# Reading the interface between a minibinder and a peptidase A2 domain-containing protein

The target is a peptidase A2 domain-containing protein from bacterial candidate phyla, possibly just one domain of it: MDVEFDFEDNGETPFGHIYRPVARVGLKSPSVDKSVDIWMVVDTGADYTIIPRHFSEKLRISLERDCLKDITLGVGGTQTIYLLKSKISATIGSMQRRIPIAFFDNNEVPALLGRLGFLETFNTEFLKSHAVVFREN

The starting design is a minibinder of 89 residues: MREQIFKVGREMGLSESLASEIASAALTNKTSGVFFFKTDSGEDVIVRILRADGWLRIRVDKPDVVAFITISPDGDFKSRVHRRRMRVR

Predicted complex (target, then binder):
């Protein structure tokens, strides 16, 4: 089973044309019957998946009750994040994983699809034709 | 400029009223920010505005469609509408 996504066409910069690898991931918490589809940046440098704060409401996840509050250091200072205490169902095409997930304390950054429980379980190809392929084998 | 932004919203499939509202919001805001709207069918529309060094950059996201608008300090307008695509094999 393979799932392929075109890179997101992010347009021109002084360094050239930017194509960004993205994937559509369906997230399903035990609290809701309906999956929430999120286009995420495929980020091989991210240890785990982390998404903007506003998705917590759609997933019916309480950042105060259901998450551990944490602080990370980044360029320009500290950033608050929320680590979900339980794993969540993440689906790409017909392939499903139970993953840890975190939330940013803001909505200004993109959703990042990370390694733990997800990317590390696929053979992932980044093609020069500007597509990303997820292979179970 | 407003009309050009409006046309991009229409190209994305946004209603006349929502495309107009986004165009107005993009031009009246003097700072960077993130704004949330909904279509009549309840889809989320997320508008990200970046103002820096006289540049105005706008990203409009809805499910499966994203638009990019760049307006230079000289008033040069560029835009792109990108439809996201998944293939299962």
């Amino acid at each position: 089973m393979d799932v392929e996504f075109d890179f997101e066409d992010n347009g021109e910069t002084p360094f050239g044309h930017i194509y960004r690898p993205v994937a559509r991931v369906g997230l399903k918490s035990p609290s809701v019957d309906k999956s929430v589809d999120i286009w995420m940046v495929v980020d091989t440098g991210a240890d785990y998946t982390i998404i903007p704060r506003h998705f917590s409401e759609k997933l019916r996840i309480s950042l105060e009750r259901d998450c551990l509050k944490d602080i990370t250091l980044g360029v320009g200072g500290t950033q608050t994040i929320y680590l979900l205490k339980s794993k969540i169902s993440a689906t790409i095409g017909s392939m499903q994983r139970r993953i840890p997930i975190a939330f940013f304390d803001n909505n200004e950054v993109p959703a990042l699809l990370g390694r733990l429980g997800f990317l590390e379980t696929f053979n992932t190809e980044f093609l020069k034709s500007h597509a990303v392929v997820f292979r179970e084998n | 400029m407003r009309e050009q932004i409006f046309k991009v919203g229409r190209e994305m499939g946004l209603s006349e009223s929502l495309a107009s509202e986004i165009a107005s919001a993009a031009l009246t805001n003097k700072t960077s920010g993130v704004f949330f709207f909904k279509t009549d069918s309840g889809e989320d529309v997320i508008v990200r505005i970046l103002r820096a060094d006289g540049w105005l950059r706008i990203r409009v996201d809805k499910p499966d469609v994203v638009a990019f608008i760049t307006i230079s300090p000289d008033g040069d307008f560029k835009s792109r509408v990108h439809r996201r695509r998944m293939r299962v094999r």

Every effect on binding described here, like every structure, is predicted by computer and has not been measured.

The site centres on the target's acidic N-terminal stretch. The binder's last strand pairs with it, making backbone hydrogen bonds from Arg85, Arg87 and Arg89 to target Asp6, Glu4 and Asp2, while binder Met86 lies against target Val3 and Phe5. Other binder side chains gather around target Glu8 and Asp9, and loops reach target Arg24 and Trp39. A further patch involves target His54, Lys58, Asn107 and Glu108.

Each trial changes one binder residue and is compared with the working design, the best one up to that point.

## 1. Lys30 to asparagine

Asparagine in place of Lys30 is predicted to be harmless. Neither side chain makes a lasting contact with the target from this loop, so the interface has little to gain or lose. The starting design remains the working design.

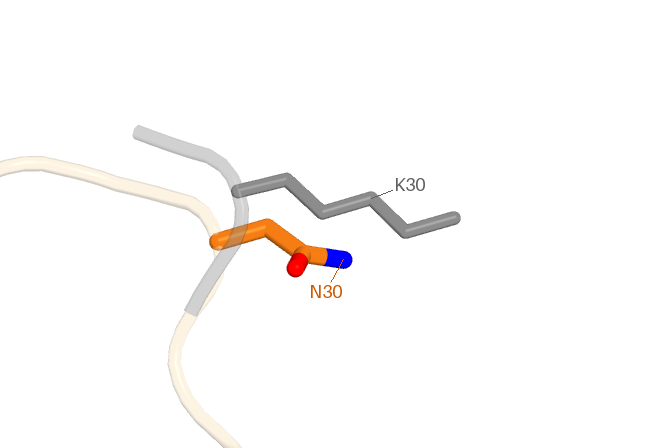
Asparagine (orange) in place of Lys30 (gray), with no target residue near enough to be drawn in the blue used for the target in close-ups. Throughout, dashed lines are the polar contacts of just the one model drawn; the discussion ignores those that don't recur across predictions.

## 2. Arg59 to lysine

Lysine in place of Arg59 comes out level by the score. On the third strand, arginine forms a salt bridge with target Glu8 but sits near the positive target Arg20. Lysine keeps the bridge and avoids that neighbour, to no evident advantage, so arginine stays.

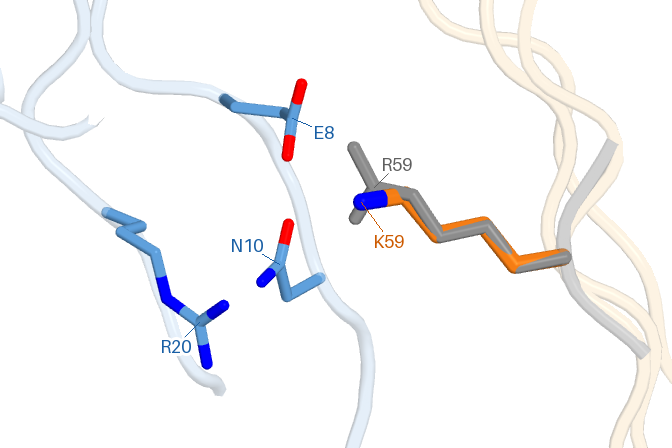
Lysine in place of Arg59, with target Glu8, Asn10 and Arg20.

## 3. Arg80 to lysine

With lysine in place of Arg80, the predicted effect is neutral. The fifth-strand arginine pairs with target Asp9 and rests on target Gly11; lysine lies against Asp9 and preserves the salt bridge. One positive side chain seems to serve as well as the other, and the change is not kept.

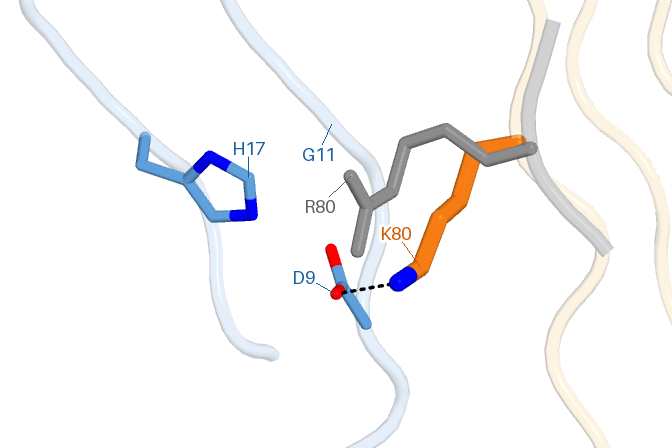
Lysine in place of Arg80, near target Asp9, Gly11 and His17.

## 4. Met86 to lysine

Lysine in place of Met86 is predicted to be very harmful and is rejected. From the last strand, methionine contacts the hydrophobic target Val3 and Phe5. The variant cannot be placed reliably on the target, so its contacts are unknown, but the cost of burying a charge against nonpolar groups is a plausible cause.

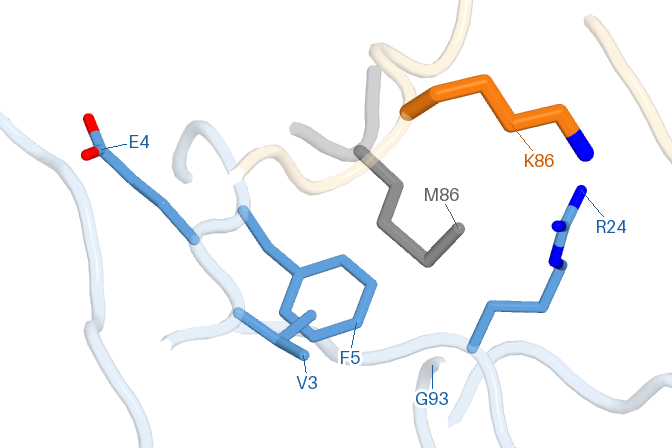
Lysine in place of Met86, overlaid on the working design's pose, with target Val3, Glu4, Phe5, Arg24 and Gly93.

## 5. Arg85 to methionine

Methionine in place of Arg85 is neither superior nor inferior by the score. The backbone hydrogen bond to target Asp6 survives, and methionine adds some packing against that residue. Strand pairing uses main-chain atoms, which probably explains the tolerance. Arginine is retained.

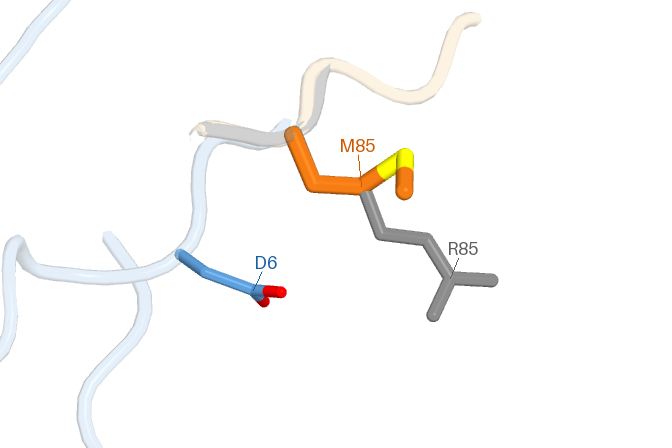
Methionine in place of Arg85, beside target Asp6.

## 6. Arg59 to glutamate

Glutamate in place of Arg59, a charge reversal, is predicted to be harmless. The salt bridge to target Glu8 goes, as does the like-charge approach to target Arg20, and glutamate finds no steady partner. Elsewhere, binder Arg57, Phe68 and Arg85 gain contacts with target Asn10, Asp9 and Asp6, respectively. These may compensate, or the original bridge may be worth little. The change is set aside.

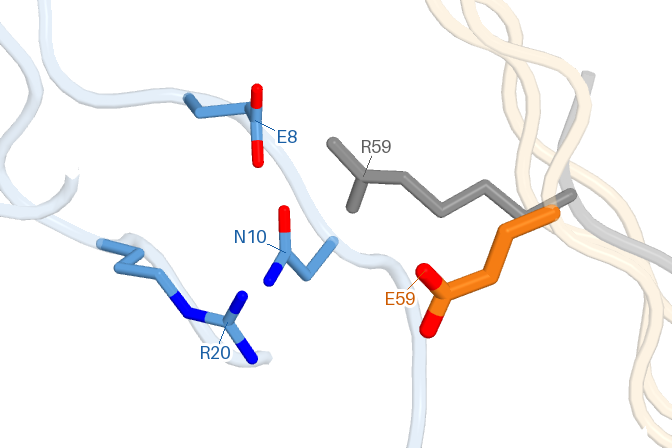
Glutamate in place of Arg59, with target Glu8, Asn10 and Arg20.

## 7. Arg80 to alanine

By the score, alanine in place of Arg80 makes no real difference. Alanine hardly reaches target Asp9 and Gly11, and the salt bridge is lost. Meanwhile binder Arg85 gains a bridge to target Asp6, and binder Met86 meets target Gly93. The charge at position 80 thus looks dispensable, though the working design keeps it.

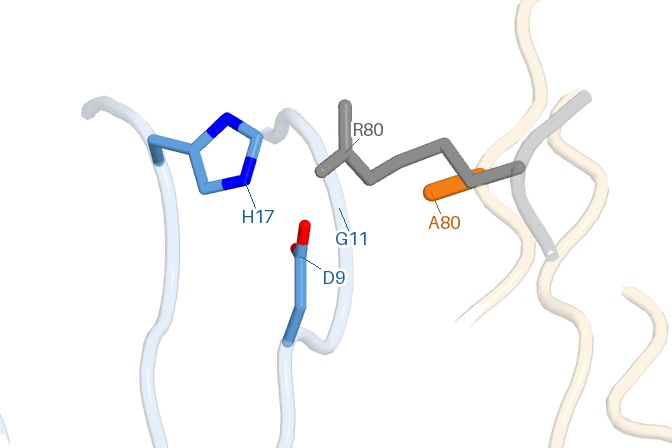
Alanine in place of Arg80, near target Asp9, Gly11 and His17.

## 8. Arg87 to proline

Proline in place of Arg87 is inferior by the score and is discarded. Arginine makes a backbone hydrogen bond to target Glu4 and salt bridges with target Glu4 and Asp6. No dependable pose emerges for the variant. Proline lacks an amide hydrogen and fits poorly in a strand, so disrupted pairing is likely, although this trial cannot separate that from the lost charge.

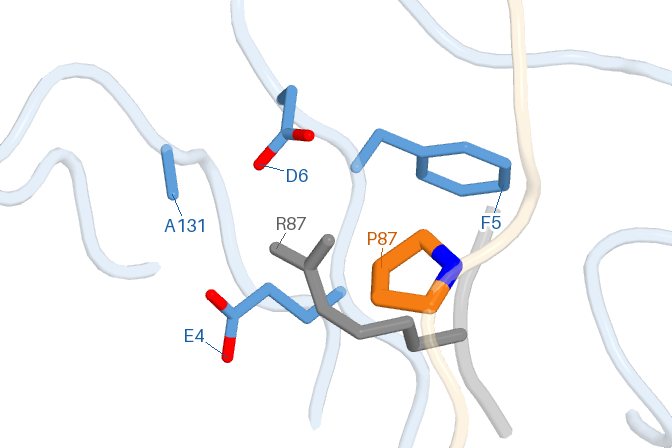
Proline in place of Arg87, with target Glu4, Phe5, Asp6 and Ala131.

## 9. Arg84 to lysine

Lysine in place of Arg84 is predicted to be harmless. In the loop before the last strand, arginine bridges to target Glu8 and leans on target Trp39. Lysine holds only the tryptophan contact, which suggests that this salt bridge adds little. The working design is unchanged.

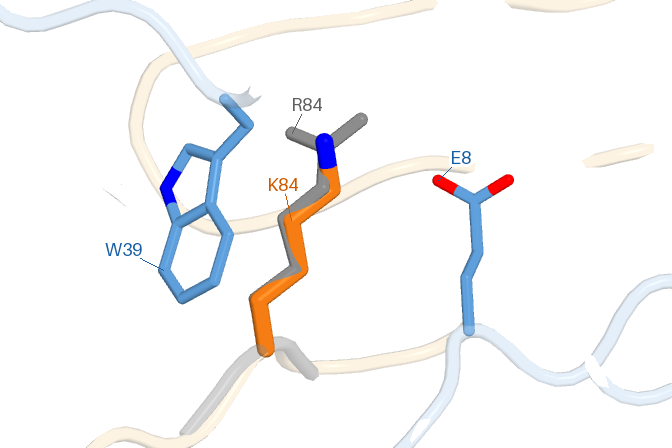
Lysine in place of Arg84, beside target Glu8 and Trp39.

## 10. Asp64 to glutamate

Glutamate in place of Asp64 leaves the design about equal by the score. The loop aspartate has a salt bridge with target Arg24 and a hydrogen bond to target Trp39. The longer acid keeps the bridge and loses the hydrogen bond, apparently at little cost. Aspartate stays.

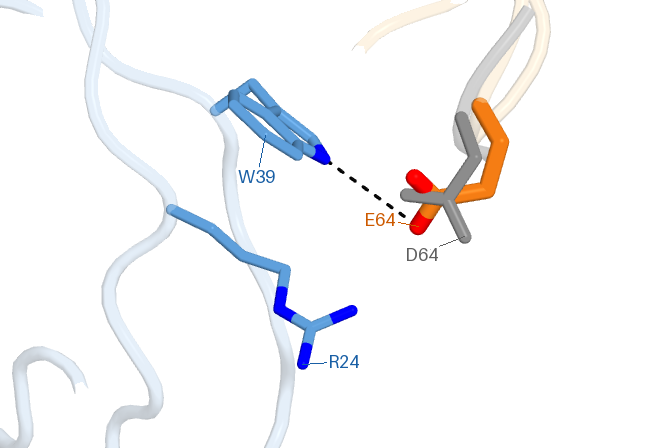
Glutamate in place of Asp64, with target Arg24 and Trp39.

## 11. Arg48 to leucine

The prediction for leucine in place of Arg48 is neutral. From the second strand, arginine only grazes target Asn107, Glu108 and Val109. Leucine settles against Glu108, while binder Phe36 loses touch with target Asn107 and like-charge approaches at binder Arg59 and Asp61 disappear. The shifts seem to balance, and the change is not adopted.

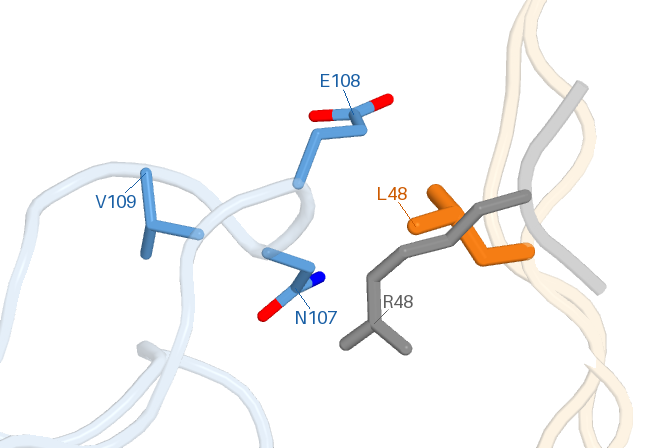
Leucine in place of Arg48, near target Asn107, Glu108 and Val109.

## 12. Arg84 to histidine

Histidine in place of Arg84 is far superior by the score, and this variant becomes the working design. Histidine gives up the salt bridge to target Glu8 and sits against both Glu8 and target Trp39. Binder Val88 loses its contact with target Met1.

Lysine also lacks the bridge and brings no gain, so losing it cannot be the whole explanation. A compact, largely uncharged ring may fit beside the tryptophan better than a long, flexible cation does, though the contacts alone do not account for so large an effect.

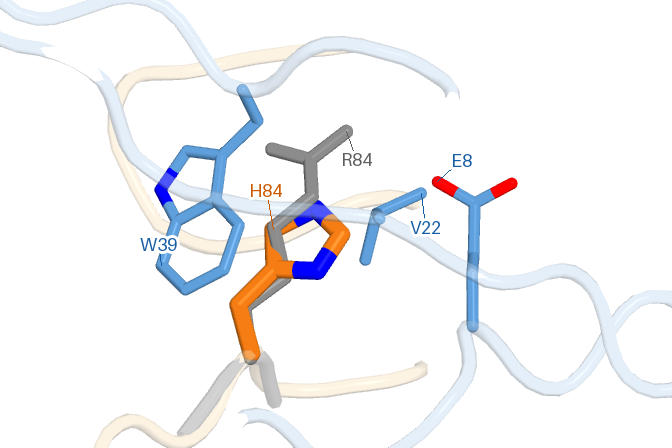
Histidine in place of Arg84, with target Glu8, Val22 and Trp39.

## 13. Asn29 to glutamine

On the design that now carries His84, glutamine in place of Asn29 is predicted to be harmless. Both amides sit in a loop without consistent target contact, so the extra length has nothing obvious to engage. Asparagine remains.

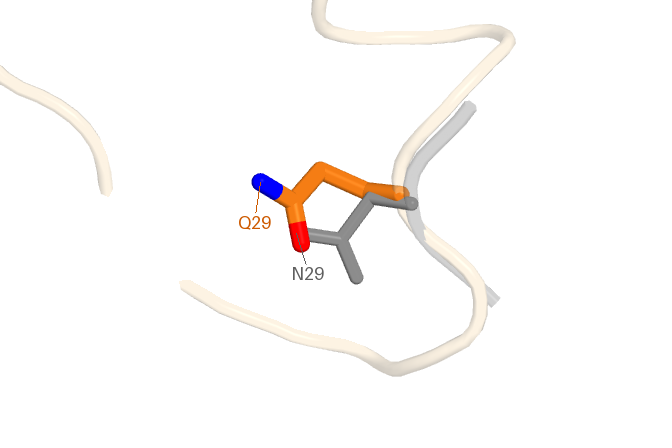
Glutamine in place of Asn29, with no target residue close enough to show.

## 14. Phe36 to isoleucine

Isoleucine in place of Phe36 matches the working design by the score. The first-strand phenylalanine contacts target His54 and Asn107, whereas isoleucine reaches only His54. The salt bridge from binder Asp64 to target Arg24, seen at the start, reappears in this model. A smaller hydrophobic group seems sufficient here, but it is not carried forward.

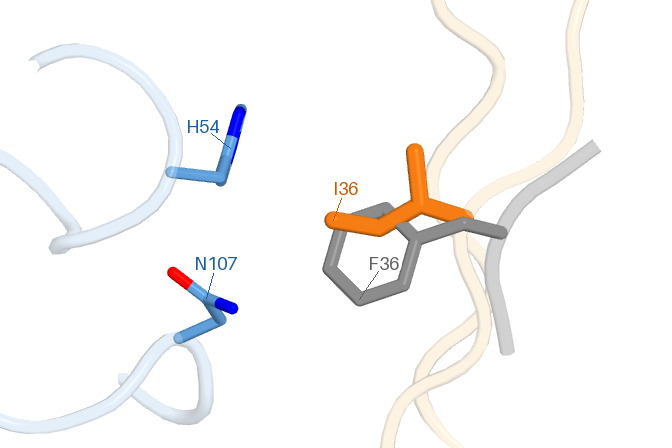
Isoleucine in place of Phe36, beside target His54 and Asn107.

## 15. Met86 to alanine

Alanine in place of Met86 is predicted to be harmless. It loses target Val3 but still touches target Phe5, and binder Asp64 again picks up target Arg24. The trouble with lysine at this position therefore probably comes from its charge more than from the missing methionine. The working design keeps Met86.

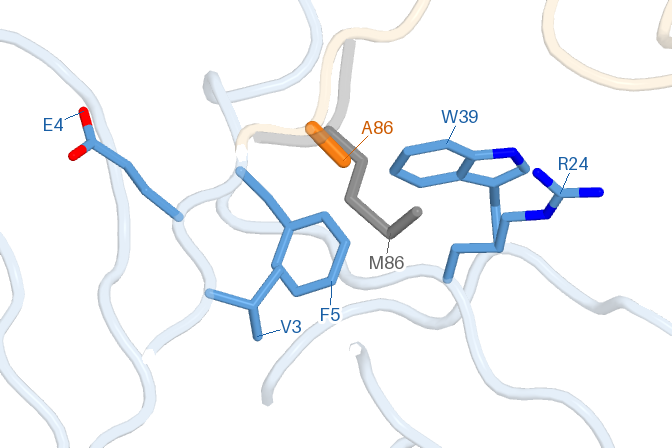
Alanine in place of Met86, with target Val3, Glu4, Phe5, Arg24 and Trp39.

## 16. Pro63 to leucine

Leucine in place of Pro63 is predicted to be helpful and joins His84 in the working design. The loop proline has no stable target contact. Leucine rests against target Asp37, and its backbone forms a hydrogen bond to target Trp39.

Replacing proline frees a backbone amide and relaxes the loop's geometry, so main chain and side chain may both contribute. Binder Asp64 also gains its bridge to target Arg24, but that happens in neutral trials too and is unlikely to explain the improvement alone.

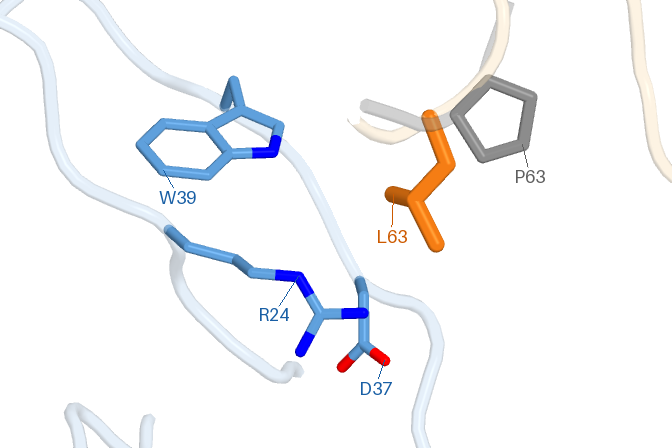
Leucine in place of Pro63, near target Arg24, Asp37 and Trp39.

## 17. Met86 to alanine alongside Leu63

With Leu63 present, alanine in place of Met86 is again level by the score. Contact with target Phe5 persists, contact with target Val3 goes, and binder Arg89 now lies against target Asp2. The repeat supports the inference that bulk is optional here. Methionine stays.

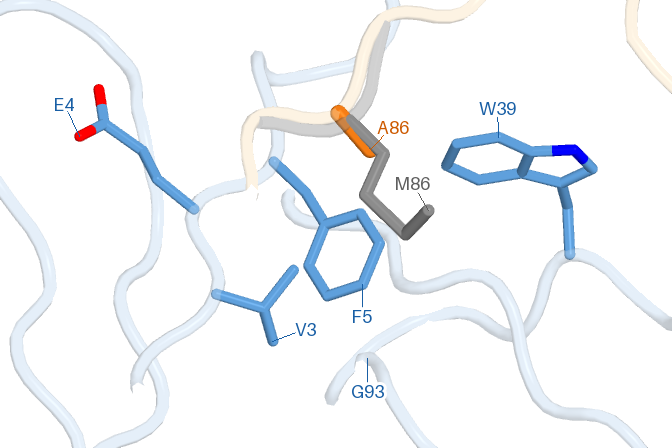
Alanine in place of Met86, with target Val3, Glu4, Phe5, Trp39 and Gly93.

## The resulting design

The best design overall has leucine in place of Pro63 and histidine in place of Arg84. It is far superior to the start by the score, and its interface is predicted with confidence.

Its sequence is: MREQIFKVGREMGLSESLASEIASAALTNKTSGVFFFKTDSGEDVIVRILRADGWLRIRVDKLDVVAFITISPDGDFKSRVHRHRMRVR

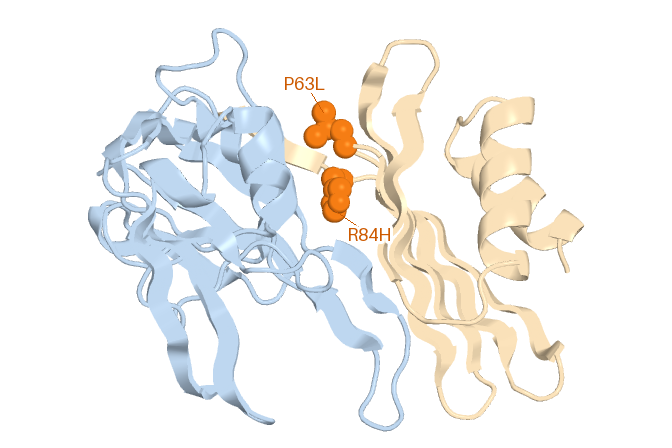
The whole final complex, with the target pale blue, the binder pale orange and the changed side chains, Leu63 and His84, as orange spheres.

## What this target wants from a binder

The predictions favor a strand that pairs with the target's N-terminal stretch through the backbone of binder positions 85, 87 and 89. Arginines at 87 and 89 complement target Glu4 and Asp6, while position 85 also accepts methionine. Position 86, facing target Val3 and Phe5, appears to need a nonpolar side chain, and one as small as alanine will do. The changes to avoid are lysine at 86 and proline at 87.

Both predicted gains lie around target Trp39. At binder position 84, histidine is favored over arginine or lysine. At position 63, leucine is favored over proline, offering both packing and a backbone hydrogen bond. Next door, either acid at position 64 can pair with target Arg24.

The models are more permissive elsewhere. Binder position 36 takes phenylalanine or isoleucine, position 48 takes arginine or leucine, and the salt bridges from positions 59 and 80 can each be given up singly. Although the site is acidic, the predictions favor an intact paired strand and a close fit around target Trp39 over preserving every charge pair.